Interviewer: What surface does this minibinder cover on its target, a DUF4440 domain-containing protein?

Designer: It covers part of a strand, one side of a helix and the neighbouring loops, a mix of hydrophobic side chains, polar groups and exposed backbone. All structures and binding effects here are model predictions, and experiments might disagree.

Interviewer: The target sequence is: MTISEKIEQAITNFVKGGDNSDSVMLDNVLHKDFRVTNNGFMGTSGVTIIDKQKYLSNIKAGFFGGLPRIMKIESIDYIGNIAMVRLRLESSENYFVSYNSLVLDADNEWRIINNLAVVDTKK

The 89-residue binder starts as: HPLTPFERAKEEALERNRRKFRRARRMVGQYPRGDSESGVTLDSAIEYIQELIKELEEFIEKFGDKIFQAIIEFLEQILEIKKAIKAKQ

Each step alters the best version so far, the working design. Imagine first that only F68V changes. How does affinity compare?

Designer: Predicted affinity is much higher, so the swap stays. Either side chain reaches from the binder's third helix to target F63, but with valine, binder L14, N17 and R18 also meet that ring. The smaller residue may let the first helix close in.

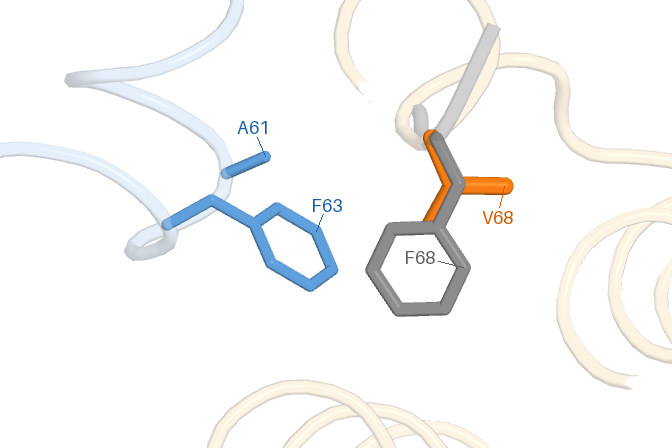
F68V beside target A61 and F63, with the old side chain gray, the new one orange and target residues blue. Only one of the repeated predictions is pictured each time, with dashes for its possible hydrogen bonds; the text counts only contacts that most of the models share.

Interviewer: How does N17M stack up against the working design?

Designer: Roughly level in the prediction, so N17 remains. Both residues touch target F63 from the first helix. Binder I49 gains contact with target M42, without evident benefit.

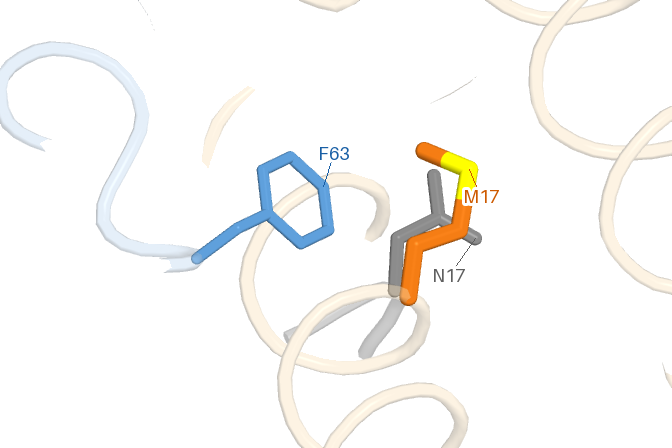
N17M beside target F63.

Interviewer: What is the net effect of A70I?

Designer: A large predicted loss in binding, so we keep alanine. This third-helix position still lies against target K54, but binder E73 loses its salt bridge to that lysine, and binder I71 its backbone hydrogen bond to target N58. The branched side chain probably wedges the surfaces apart.

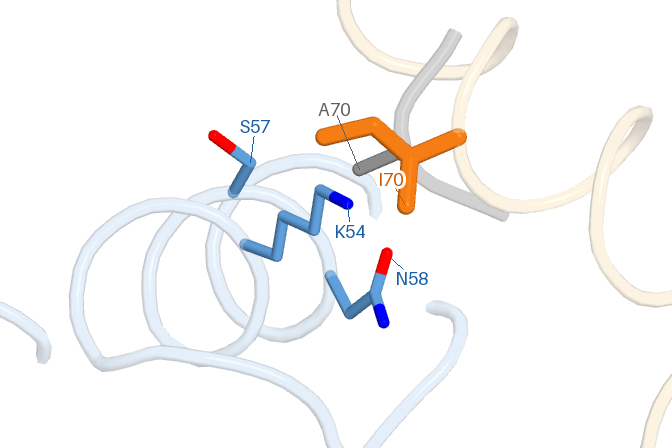
A70I with target K54, S57 and N58.

Interviewer: Suppose the only difference is I71A, next door. What happens to affinity?

Designer: It is expected to be comparable, and I71 stays. Alanine gives up packing against target N58 and F64 but retains contact with F63 and the backbone hydrogen bond to N58. That bond needs no large side chain, which may explain the tolerance.

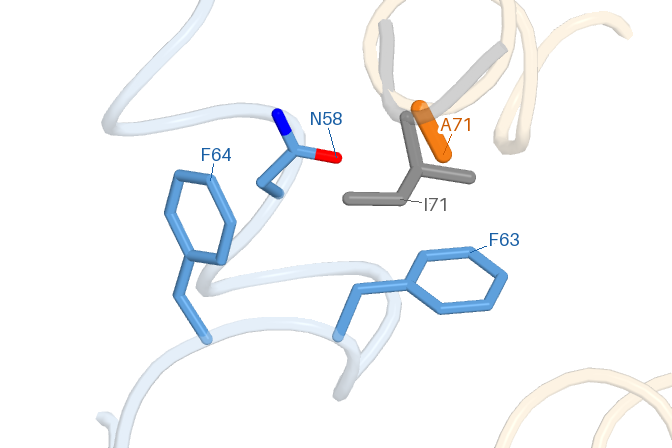
I71A among target N58, F63 and F64.

Interviewer: Where does L56D place?

Designer: Far behind in predicted binding, and it is dropped. The leucine, on the binder's second helix, rests against target F63. The variant cannot be placed reliably on the target, so its contacts are unknown. Burying a charge by an aromatic ring could be costly, or could unsettle the binder's fold.

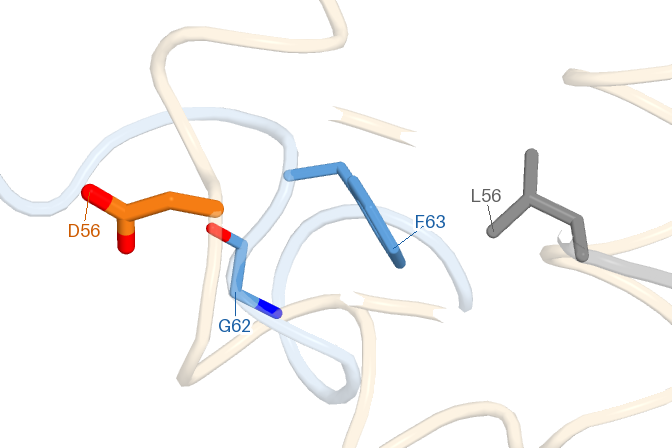
L56D laid onto the earlier design's pose, near target G62 and F63.

Interviewer: What does R22Y do to binding overall?

Designer: No net effect is predicted, so R22 stays. This first-helix arginine only grazes target E93. Tyrosine hydrogen bonds to the backbone of target G62 and F63 and leans on F63. Elsewhere, binder I49 reaches target M42, while binder P32 leaves target G43. Burying polar groups means stripping away water, which may offset the new bonds.

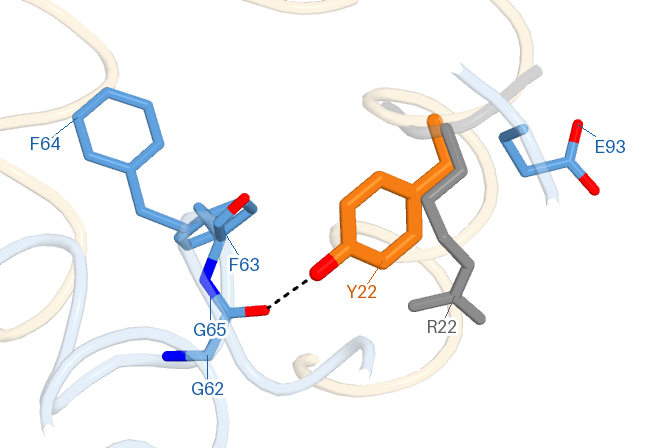
R22Y with target G62, F63, F64 and E93.

Interviewer: Picture the working design with just R25M. How does its affinity compare?

Designer: Modelled affinity is higher, and the swap is carried forward. Both first-helix residues lie against target F41 and M42. Methionine offers flexible length without charge, which plausibly suits that hydrophobic pair. The gain comes even though binder L75 and I78 lose touch with target M42, and I78 with target T48.

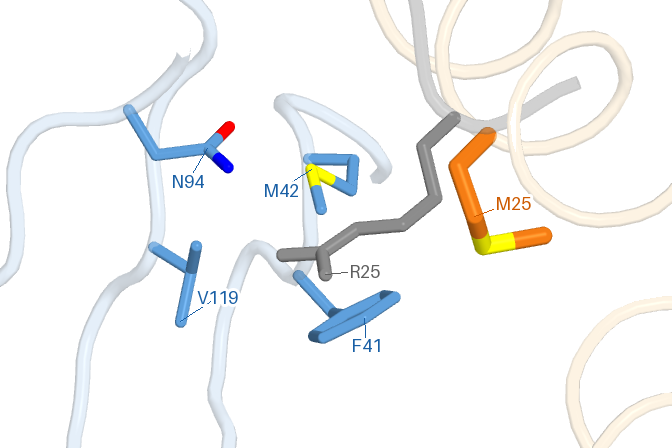
R25M with target F41, M42, N94 and V119.

Interviewer: How does S36K measure up?

Designer: About even, as computed, so serine remains. Neither residue makes lasting contact from this binder loop, so the added charge presumably just meets water.

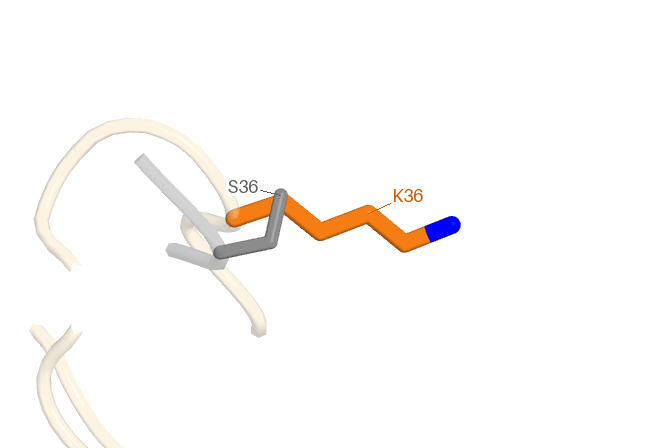
S36K, with no target residue near enough to draw.

Interviewer: And the net result of I71S+Q77W?

Designer: Predicted binding falls sharply, and neither third-helix swap is kept. Serine hydrogen bonds to target N58 and touches F63, but lacks isoleucine's packing on N58 and F64. Tryptophan still meets target T48 but loses glutamine's hydrogen bond to the target's I49 backbone. Binder F74 also leaves T48, and binder I81 shifts from target G46 to T44. The tolerance of I71A casts suspicion on tryptophan, but serine is more polar than alanine, so either could be responsible.

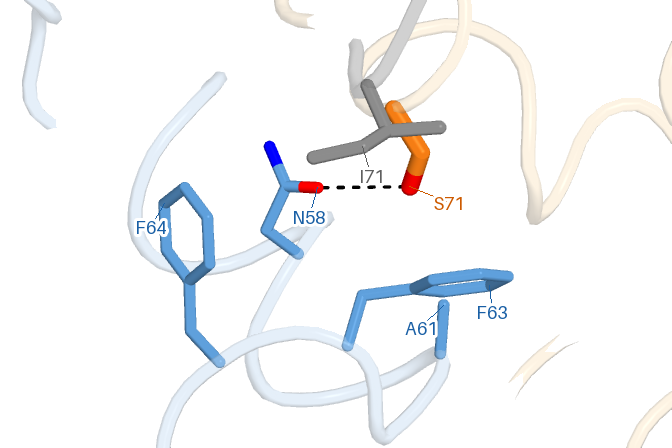
I71S with target N58, A61, F63 and F64.

Interviewer: If R18L is the sole change, where does affinity go?

Designer: Lower, the model predicts, so R18 stays. Leucine preserves this first-helix position's packing against target G62 and F63, but cannot make arginine's hydrogen bond to the backbone of target A61. Binder F21 also loses target F64. The arginine's polar tip seems to help anchor the helix.

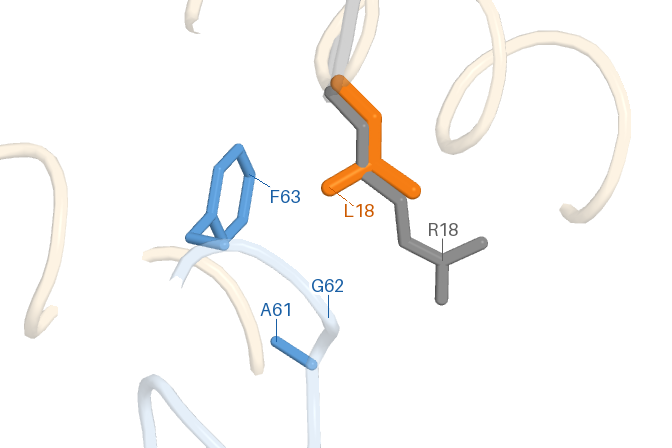
R18L beside target A61, G62 and F63.

Interviewer: How does I67Y+A70Y fare against the working design?

Designer: It is predicted to trail far behind, and is set aside. In the binder's loop, Y67 keeps target A61 and adds K60, plus a backbone hydrogen bond to S57. Binder Y70 keeps target K54, adds Q53 and S57, and hydrogen bonds to Q53. Binder R26 gains a salt bridge to target E93. These gains don't explain the result. Crowding at position 70 would fit A70I, but the pair doesn't isolate it.

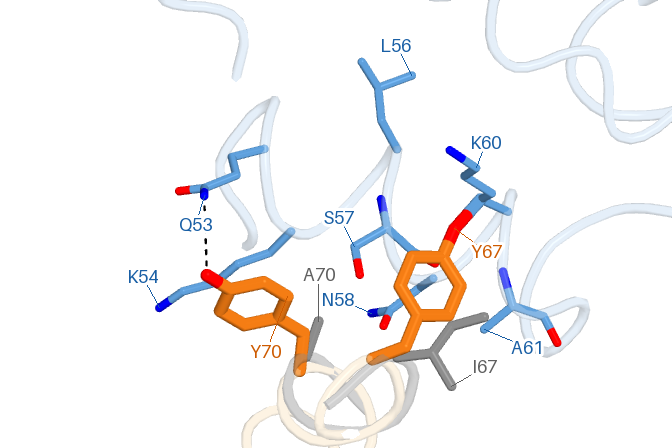
I67Y+A70Y with target Q53, K54, S57, K60 and A61.

Interviewer: On balance, what comes of F74M?

Designer: A large loss in computed binding, so F74 stays. From the third helix, its ring spans target F41, T48, I50 and F64. Methionine misses T48, and binder I71 stops packing against target N58 and F64. A broad, rigid ring probably fills this site better than a flexible chain.

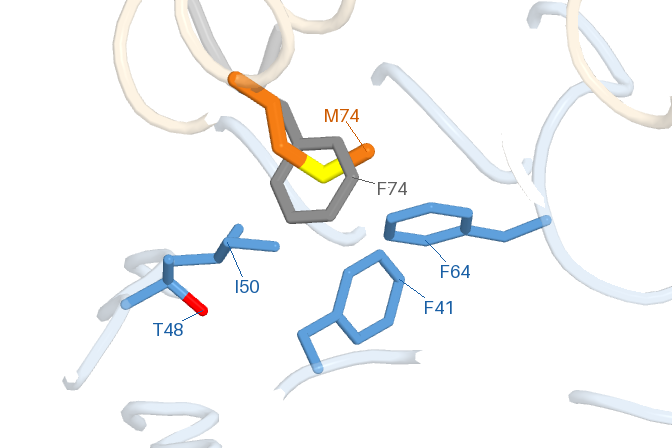
F74M among target F41, T48, I50 and F64.

Interviewer: Imagine V28A alone. How would affinity compare?

Designer: It is predicted to be roughly unchanged, and valine remains. Valine touches target M42 from the first helix, whereas alanine just brushes target T44, and binder P32 loses target G43. Those contacts appear dispensable.

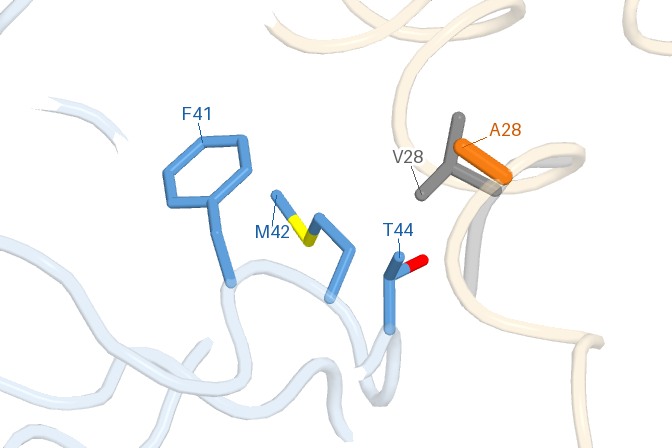
V28A near target F41, M42 and T44.

Interviewer: Where does P32A+K82L stand?

Designer: Ahead in predicted binding, so both join the working design. In the first helix, proline touches target G43 and T44, and alanine only G43. In the third, lysine packs against and hydrogen bonds to T44, which leucine scarcely reaches. The thinner contacts don't account for the gain. Alanine suits a helix better than proline does, but neither swap can be credited separately.

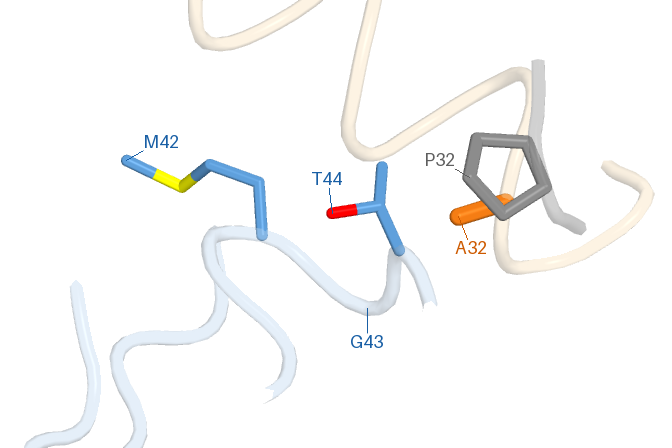
P32A beside target M42, G43 and T44.

Interviewer: What net change does R33A bring?

Designer: Essentially none in modelled binding, so R33 stays. This first-helix arginine hydrogen bonds to both backbone and side chain of target T121, while alanine has no stable contact. Water may replace those bonds at little cost.

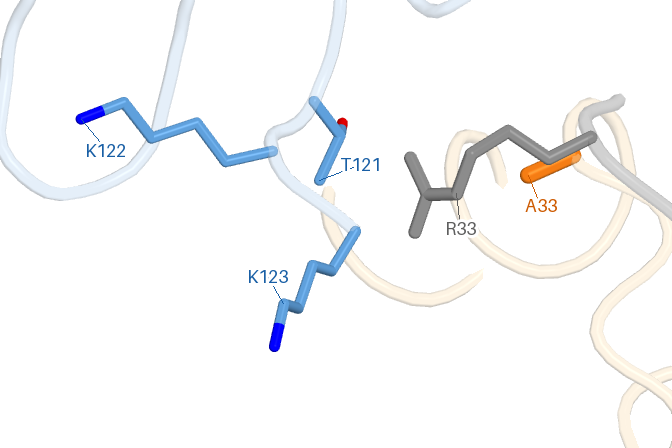
R33A with target T121, K122 and K123.

Interviewer: Take a version differing only by I67L. What of its affinity?

Designer: Comparable, by prediction, and isoleucine remains. Leucine keeps this loop position's contact with target A61 and adds K60, while binder L56 gains target F63. The two similarly sized hydrophobic residues seem interchangeable here.

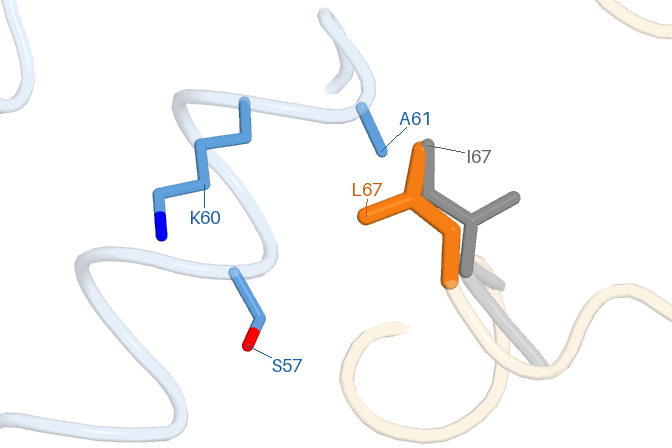
I67L near target S57, K60 and A61.

Interviewer: How does M25I+A70L stack up?

Designer: Far behind on expected binding, so neither is adopted. Isoleucine touches target F41 and M42 as methionine does. Leucine keeps target K54 and adds S57, while binder F74 loses target T48. Bulk at position 70 may again displace the third helix, although branching at position 25 could also contribute.

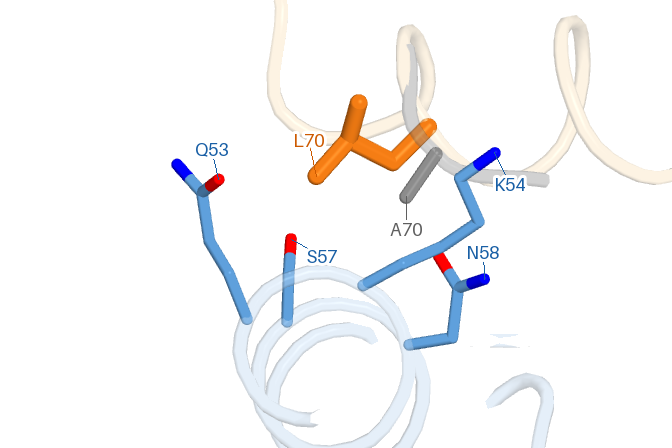
A70L with target Q53, K54, S57 and N58.

Interviewer: Which design comes out best overall?

Designer: The one carrying R25M+P32A+F68V+K82L. It is predicted to bind far better than the start, with a confidently modelled interface.

Its sequence is: HPLTPFERAKEEALERNRRKFRRAMRMVGQYARGDSESGVTLDSAIEYIQELIKELEEFIEKFGDKIVQAIIEFLEQILEILKAIKAKQ

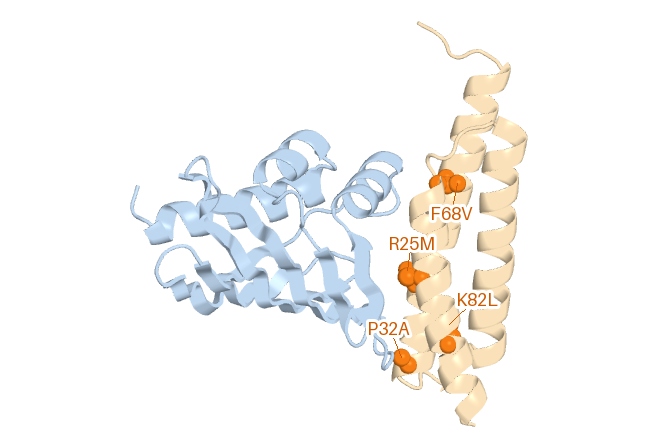
The final complex, with the target pale blue, the binder pale orange and side chains that differ from the start as orange spheres.

Interviewer: So what does this target want from a binder?

Designer: The predictions favor closely fitted hydrophobic cover over two patches. Around target F63 and F64, the binder supplies L14, R18, F21 and I71, with compact valine preferred to phenylalanine at 68. Around target F41, M42, T48 and I50, they favor uncharged methionine over arginine at binder position 25, and an aromatic ring at 74.

Among polar contacts, they favor keeping binder R18's hydrogen bond to the target's A61 backbone. Less directly, they support the links from binder Q77 to the target's I49 backbone, binder E73 to target K54, and the binder's I71 backbone to target N58. Binder positions 17, 22, 28, 33, 36, 67 and 71 each tolerate the single swap tried, and A32 with L82 is favored as a pair.

The predictions argue against aspartate in place of binder L56, and for keeping position 70 small: every variant with a larger residue there fares far worse, even when it touches more of the target.